Designing a minibinder against the damage-inducible protein DinB

Target, DinB from the Bacteroidota/Chlorobiota group: MEKQLFIASRVREVLLNGHWIANTNYQEQLADISWEQAILKINNLNTIATLTYHINYYLKGLLAAFETGKLEINDKYSFDLPEITSKTDWDELRHDFIRNAERFADKIEQFDTEIFSQPFFDEKYGSYLRNMEGVIEHSYYHLGQIVLIKKIITQ

Starting binder, 69 residues: MSIPERILEEYEEELRAFGAEMGMDEIDYDLMVLDLKNKLRNWLAELGGEDYSPGLEEFVEEFLEKYRN

The predicted pose of the binder on its target:
Amino acid sequence: MEKQLFIASRVREVLLNGHWIANTNYQEQLADISWEQAILKINNLNTIATLTYHINYYLKGLLAAFETGKLEINDKYSFDLPEITSKTDWDELRHDFIRNAERFADKIEQFDTEIFSQPFFDEKYGSYLRNMEGVIEHSYYHLGQIVLIKKIITQ
Amino acid sequence: MSIPERILEEYEEELRAFGAEMGMDEIDYDLMVLDLKNKLRNWLAELGGEDYSPGLEEFVEEFLEKYRN
Repeated sequence: MEKQLFIASRVREVLLNGHWIANTNYQEQLADISWEQAILKINNLNTIATLTYHINYYLKGLLAAFETGKLEINDKYSFDLPEITSKTDWDELRHDFIRNAERFADKIEQFDTEIFSQPFFDEKYGSYLRNMEGVIEHSYYHLGQIVLIKKIITQ
Repeated sequence: MSIPERILEEYEEELRAFGAEMGMDEIDYDLMVLDLKNKLRNWLAELGGEDYSPGLEEFVEEFLEKYRN
């Protein structure tokens, strides 16, 4: 299987439709979360809404970088969730996340396989392959946090 | 256009009628459509390249019935 197909399938697995690695994915975990649950703060943990925003921040930033050729992601803004005060606010964030996950996987699937050994915009960021693996790894890391928080709030 | 996308296009009128019946706003409707898209992706993978046409109507009907309940 060519790298673009394999990486796209791994992104889809964690974000949208897979059950093999984690027995779940973001779309499944977020589908039955109310907006009140999404913003429920447990001690010093990030909320489910904040974690959803955080992953979406990188998806949007990477999509923009693929379109413009400039990497303008800044980690210090990645947790700056705008206030959620309604079901509509949560549904908009969840919708944006799922659509960006679809767009991101589709974009990777369109890559030429040769891109994965190339520098990710600048040599200091490593290869495309390393960064796409990073997105998958980072997504699983926070999926674990979401699953755990969800278990706590639904007991 | 992918197979899931072609199926969604084929069923667009039925899906819109269902969404209206259920009182869905545009966000709820689009989320349902995206959920169907990904469930179709899984189902087509399980078929392993077999012809999906014979089972498609039943698959969509079962999906919508779960949304009704």

The site on DinB includes the helical residues R12, L16, Q27, K87, D91, E92, R94, H95, I98, R99, E102 and D106, and the loop residues N17 and H19. The binder meets it mainly through helix 2, from binder I27 to N42. All structures and effects on binding here are computed, not measured. Each variant is made from, and compared with, the reference, meaning the best design so far. Mutations always refer to the binder.

1. Problem: Pick the right word for the A45E variant's predicted binding: stronger or weaker? Solution: Neither; about equal. Position 45 lies in helix 2, and neither alanine nor glutamate makes steady contact with the target. The added charge has no evident partner, and the starting design remains the reference.

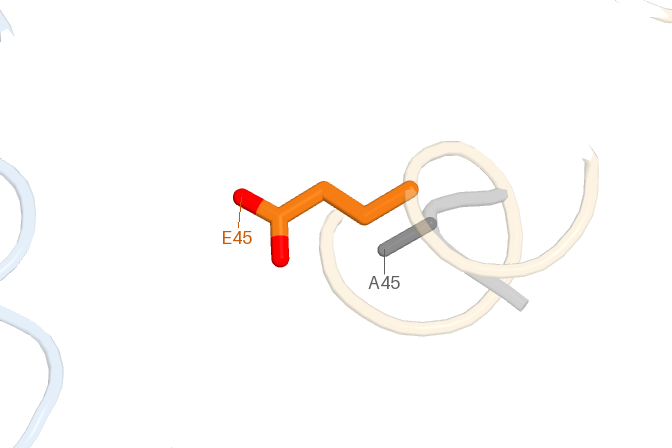
A45E, with no target residue near enough to draw; close-ups show the old side chain in gray, the new one in orange and target residues in blue. Only one of the repeated predictions is pictured each time, with dashes for its possible hydrogen bonds; a bond that most other predictions lack is treated as absent in the text.

2. Problem: Estimate whether D30Y, in helix 2, improves, impairs or maintains binding. Solution: It is predicted to impair binding severely. Binder D30 rests against target H95 and hydrogen-bonds to it, whereas the tyrosine variant cannot be placed reliably on the target. A bulky ring may be a poor substitute for a small carboxylate beside this histidine.

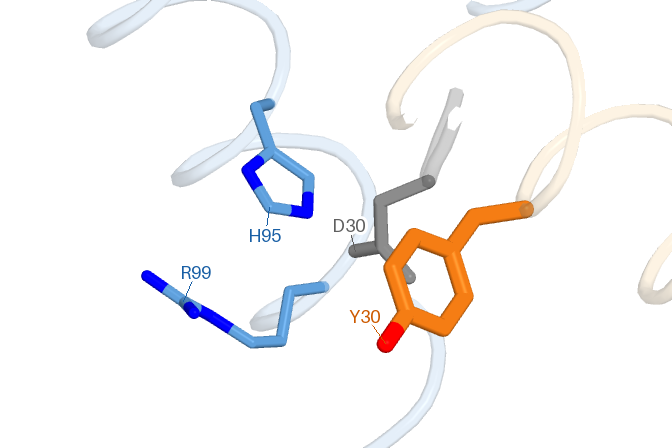
D30Y with target H95 and R99.

3. Problem: Compare the variant carrying D30T, N38Q and R41K, all in helix 2, with the reference: which should bind more tightly? Solution: The reference, by a wide predicted margin. Besides the bond from D30 to target H95, the mutations touch two links to target E102. Binder N38 hydrogen-bonds to it while lying against target L16 and N17, and binder R41 forms a salt bridge with it while resting on the like-charged target R12. The variant has no dependable binding arrangement. Even conservative changes may upset this geometry, but none can be blamed individually.

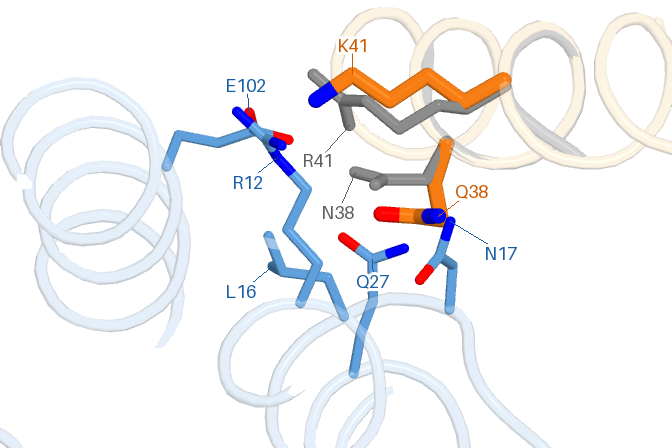
N38Q and R41K, laid onto the earlier design's pose, with target R12, L16, N17, Q27 and E102.

4. Problem: Is the N38F variant's predicted binding stronger or weaker? Solution: Stronger. Phenylalanine gives up the hydrogen bond to target E102 but still touches that residue, stays against target L16 and N17, and reaches target I98. Covering the nonpolar leucine and isoleucine plausibly outweighs the lost bond. N38F is carried into the reference.

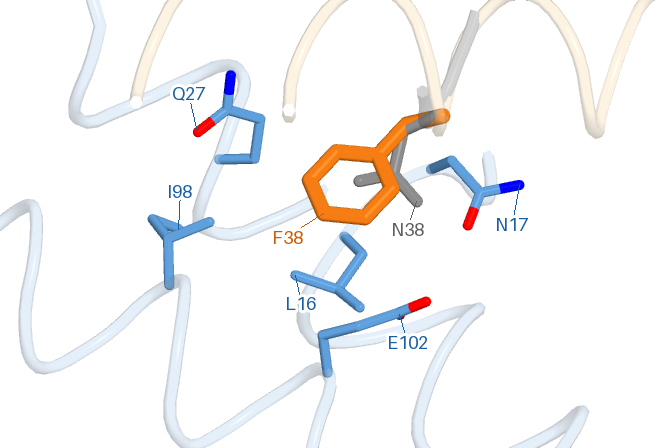
N38F with target L16, N17, Q27, I98 and E102.

5. Problem: Estimate whether D28E, D30R and R41G together improve, impair or maintain binding. Solution: They likely impair it greatly. In the reference, binder D28 forms a salt bridge with target K87, D30 bonds to target H95, and R41 pairs with target E102. The variant's placement is uncertain. Glutamate preserves the charge at 28, but arginine reverses it at 30, and glycine removes the side chain at 41 and tends to destabilize helices. Their separate effects cannot be read here.

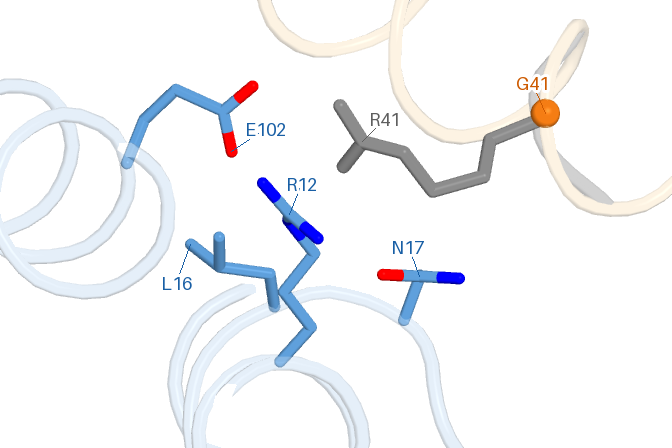
R41G, laid onto the earlier design's pose, with target R12, L16, N17 and E102.

6. Problem: Compare the R41E variant with the reference: which should bind more tightly? Solution: The reference is predicted to bind far more tightly. Glutamate loses arginine's contacts with target R12 and E102 and only grazes target N17. The binder shifts, drawing F38 away from target I98 and E102, and binder E5 away from the like-charged target D106. An acid might seem to suit nearby R12, but the result suggests that pairing with E102 matters more.

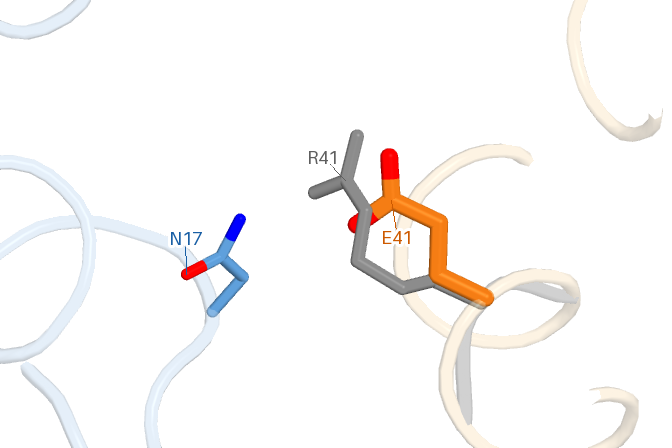
R41E, with the old binder laid onto the new pose, beside target N17.

7. Problem: With L31K, K37R and R41S, is predicted binding stronger or weaker? Solution: Much weaker. In the reference, binder L31 lies against target H95, while K37 and R41 both form salt bridges with target E102. No trustworthy complex emerges for the variant. Position 37 stays positive, but a nonpolar contact becomes charged at 31, and serine is short and neutral at 41. The loss of R41 may be enough, though it is not isolated here.

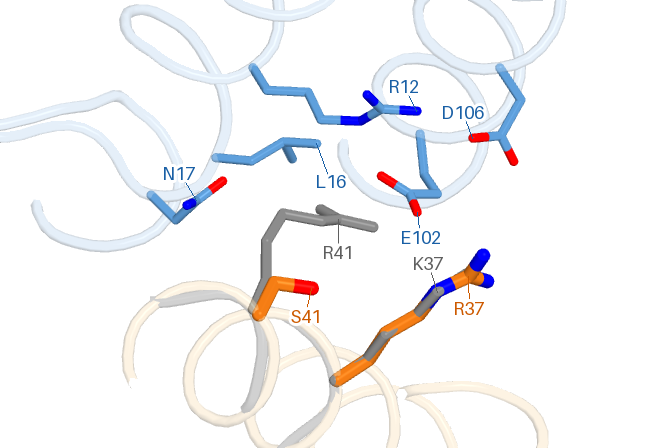
R41S and K37R, laid onto the earlier design's pose, with target R12, L16, N17, E102 and D106.

8. Problem: Estimate whether R41H improves, impairs or maintains binding. Solution: It likely impairs binding sharply, and the model no longer settles on a position for the binder. Histidine is shorter than arginine and mostly uncharged at neutral pH, so it probably cannot replace the salt bridge to target E102.

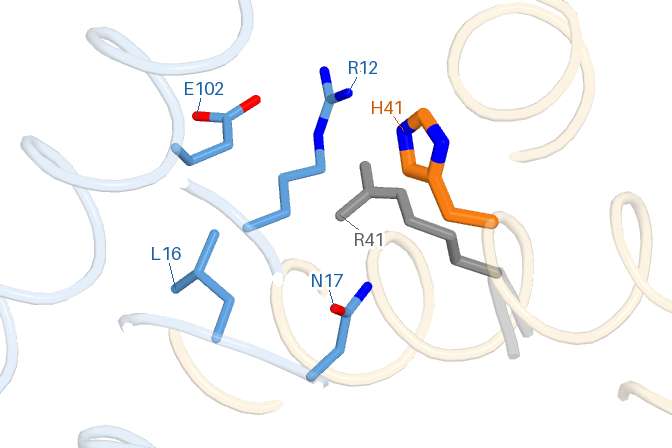
R41H with target R12, L16, N17 and E102.

9. Problem: Compare the D28E variant with the reference: which should bind more tightly? Solution: The D28E variant, according to the prediction. Both acids form a salt bridge with target K87 and sit near the like-charged target D91, so the contacts alone do not explain the gain. Glutamate's longer reach may ease the pairing, and it generally suits helices better. The reference now carries D28E and N38F. In its model, binder L31 also touches target R94, D35 hydrogen-bonds to target Q27, and F38 meets target Q27 in place of N17.

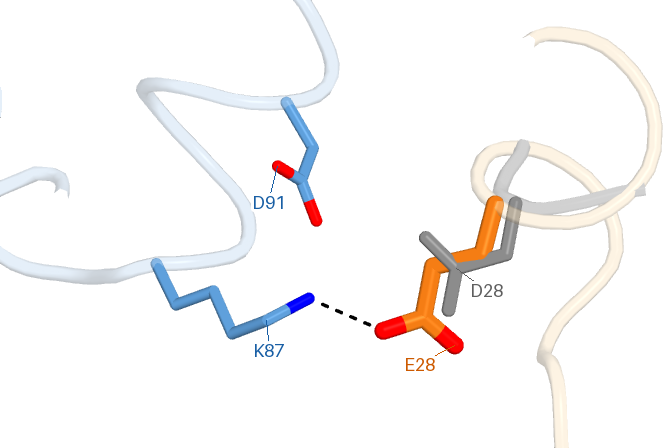
D28E with target K87 and D91.

10. Problem: Pick the word for the N42H variant's predicted binding: stronger or weaker? Solution: Far weaker. Binder N42, in helix 2, nestles against the target's loop residue N17 and hydrogen-bonds to both its backbone and its side chain. Histidine instead touches and bonds to target H19, while binder R41 loses target R12 and E102. The small amide seems to hold this end of the helix in register in a way the ring does not.

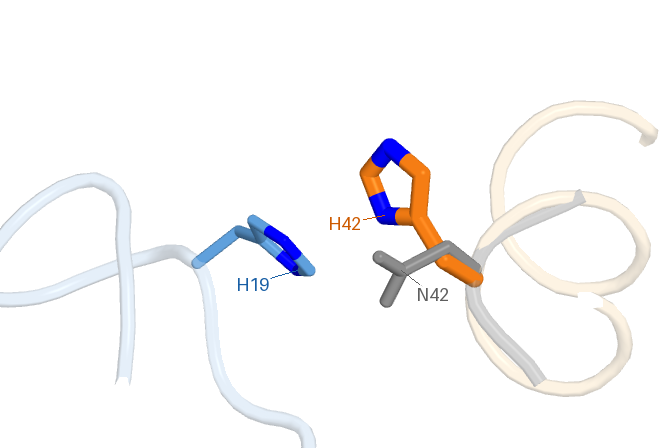
N42H, with the old binder laid onto the new pose, beside target H19.

11. Problem: Estimate whether D30L, L31H and F38Y together improve, impair or maintain binding. Solution: A large impairment is predicted, with no reliable docking. Leucine at 30 cannot make aspartate's hydrogen bond to target H95. Histidine replaces the leucine lying against target R94 and H95, and tyrosine adds a hydroxyl to the ring that meets target L16, Q27, I98 and E102. Any of these could contribute.

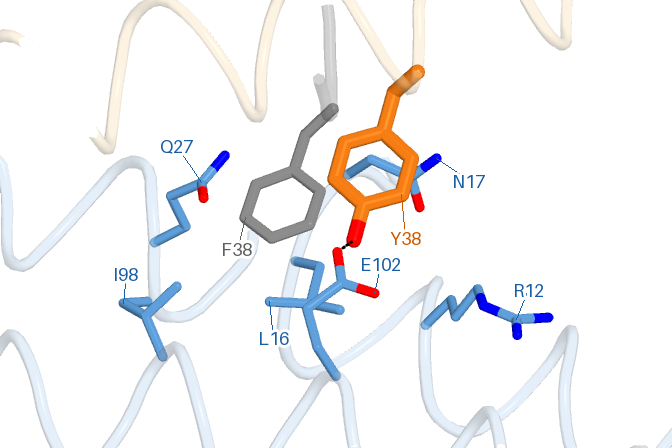
F38Y with target R12, L16, N17, Q27, I98 and E102.

12. Problem: Compare the variant carrying E14K, in helix 1, with the reference: which should bind more tightly? Solution: Neither; their predicted binding looks equivalent. Position 14 has no steady target contact with either side chain, which probably explains why reversing its charge matters so little. The reference is unchanged.

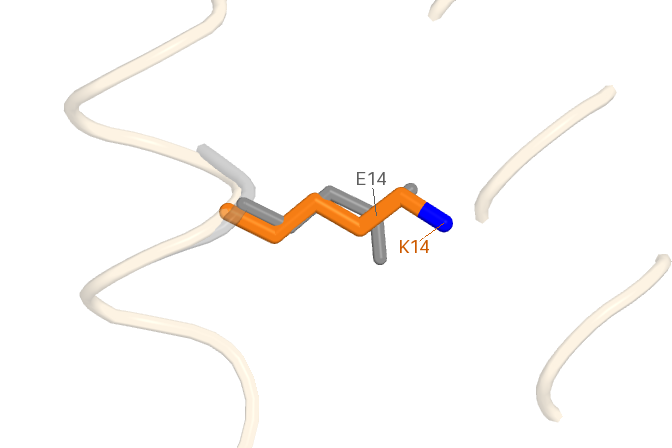
E14K, with no target residue near enough to draw.

13. Problem: When A45E is made in the current reference, is predicted binding stronger or weaker? Solution: Weaker. Position 45 still makes no steady target contact, yet binder R41 loses target R12 and E102, and binder D30 no longer rests against target H95. A glutamate one turn from R41 might draw the arginine away, but the same mutation was neutral in the starting design, so any such effect depends on the background.

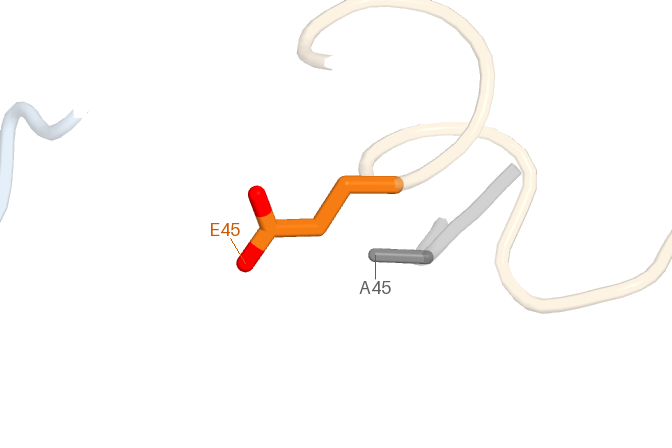
A45E, with no target residue close enough to show.

14. Problem: Estimate whether R41N improves, impairs or maintains binding. Solution: It likely impairs binding, though less drastically than the other changes at 41. Asparagine makes no steady target contact, so the salt bridge to target E102 is gone. Binder F38 also loses target I98, and binder N42 loses its hydrogen bonds to target N17. Arginine's length and charge appear to support its neighbors' contacts as well as its own.

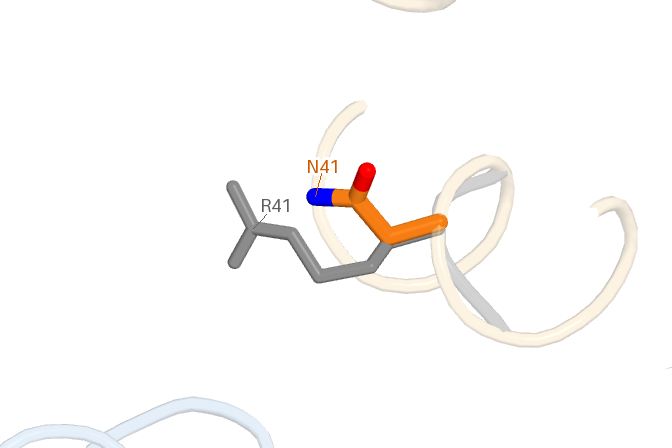
R41N, with the old binder laid onto the new pose and no target residue near enough to draw.

15. Problem: Compare the variant carrying E28D, R41Q and N42H with the reference: which should bind more tightly? Solution: The reference, by a large computed margin. The variant shortens the acid paired with target K87, removes a positive partner of target E102, and replaces the amide bonded to target N17. Its binding mode is unresolved. Aspartate at 28 and histidine at 42 have each been the less favored choice in isolation, so R41Q need not be the sole cause.

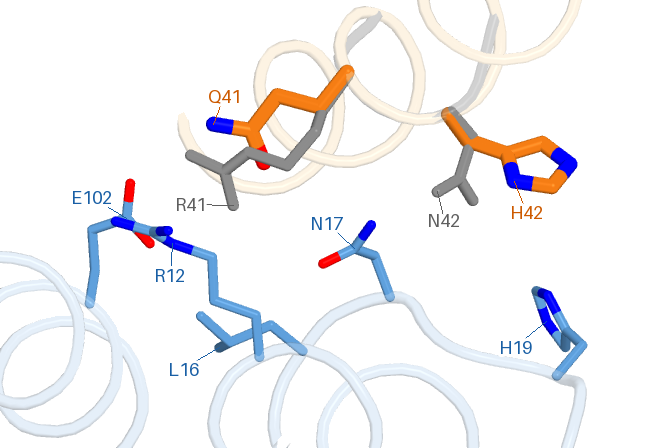
R41Q and N42H, laid onto the earlier design's pose, with target R12, L16, N17, H19 and E102.

16. Problem: With E28Q, L34I and F38H, is predicted binding stronger or weaker? Solution: Much weaker, with no convincing placement on the target. Glutamine lacks the charge for a salt bridge with target K87. Isoleucine changes the branching of binder L34, which lies against target I98 in the middle of helix 2, and histidine brings a more polar ring to target L16 and I98. The cost cannot be divided among them.

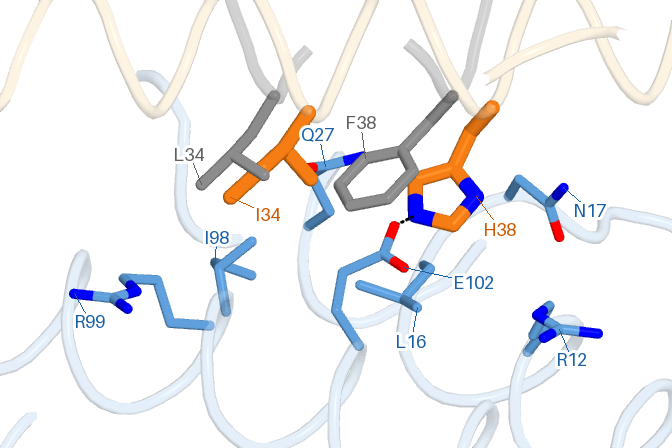
F38H and L34I with target R12, L16, N17, Q27, I98, R99 and E102.

17. Problem: Estimate whether E28L, D30E and L34F together improve, impair or maintain binding. Solution: They are expected to impair it heavily. Binder E30 keeps the contact and hydrogen bond with target H95, and F34 extends beyond target I98 to H95 and R99. However, L28 only brushes target K87 and R94, with no salt bridge. Binder D35 also loses its bond to target Q27, and R41 leaves target R12. The missing charge or the larger ring could be responsible; broader contact at one position does not ensure a better design.

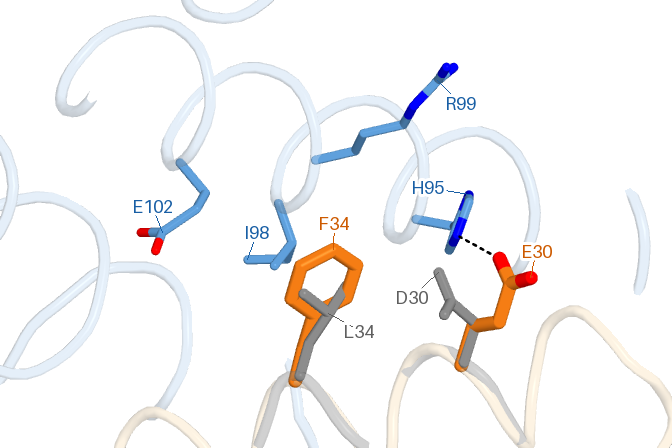
L34F and D30E with target H95, I98, R99 and E102.

18. Problem: Compare the variant carrying E14K, M22Q and F38N with the reference: which should bind more tightly? Solution: The variant is predicted to bind more tightly. Positions 14 and 22, in helix 1, make no steady target contact before or after. Restored N38 lies against target L16 and N17 and regains its hydrogen bond to target E102, giving up the ring's contacts with target Q27 and I98. Binder D35 loses its bond to target Q27 too. The contacts do not settle the cause: E14K was neutral alone, M22Q was never tested alone, and phenylalanine outperformed asparagine in an earlier background. All three mutations are kept.

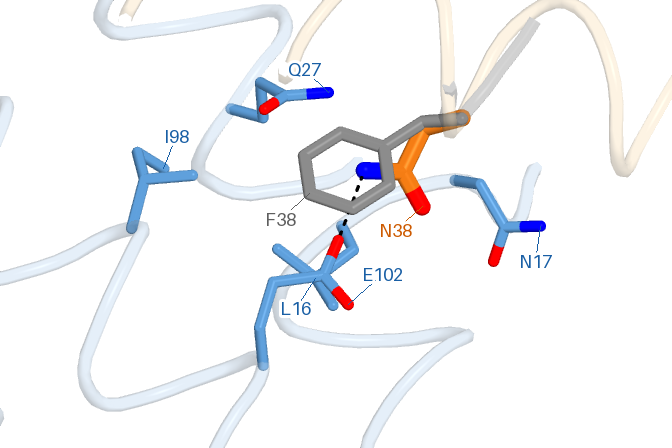
F38N with target L16, N17, Q27, I98 and E102.

This last variant is the best overall: MSIPERILEEYEEKLRAFGAEQGMDEIEYDLMVLDLKNKLRNWLAELGGEDYSPGLEEFVEEFLEKYRN

It differs from the start by E14K, M22Q and D28E. Its modelled interface is confident, and its predicted binding is far better than the starting design's.

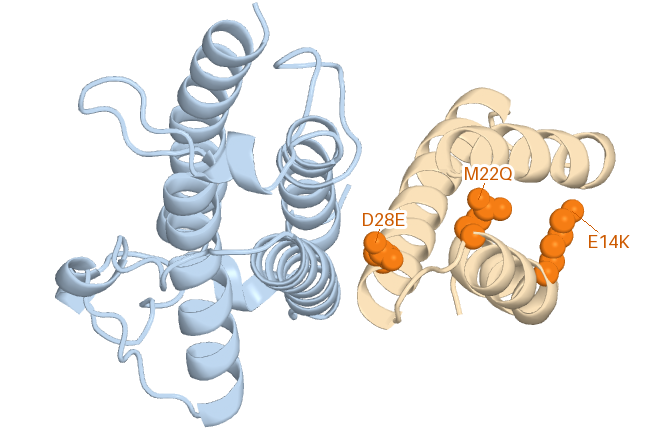
The whole final complex, with the target in pale blue, the binder in pale orange and side chains that differ from the start as orange spheres.

The predictions favor a binder whose helix 2 carries the interface with well-matched polar side chains. They favor arginine at 41 to pair with target E102, a small asparagine at 42 to bond to target N17, and an acid at 30 to bond to target H95, with aspartate in the best design. At 28, glutamate is preferred to aspartate opposite target K87. Position 38 accommodates either asparagine, bonding to target E102, or phenylalanine, covering target L16 and I98, depending on the rest of the sequence.

The best design also keeps binder I27 against target D91, E92 and H95, L31 against target R94 and H95, L34 against target I98 and E102, and K37 paired with target E102, although none of these was varied alone. The predictions argue against replacing R41, putting tyrosine at 30 or histidine at 42, and adding glutamate at 45. Changing several contacting residues at once was unfavorable every time it was tried.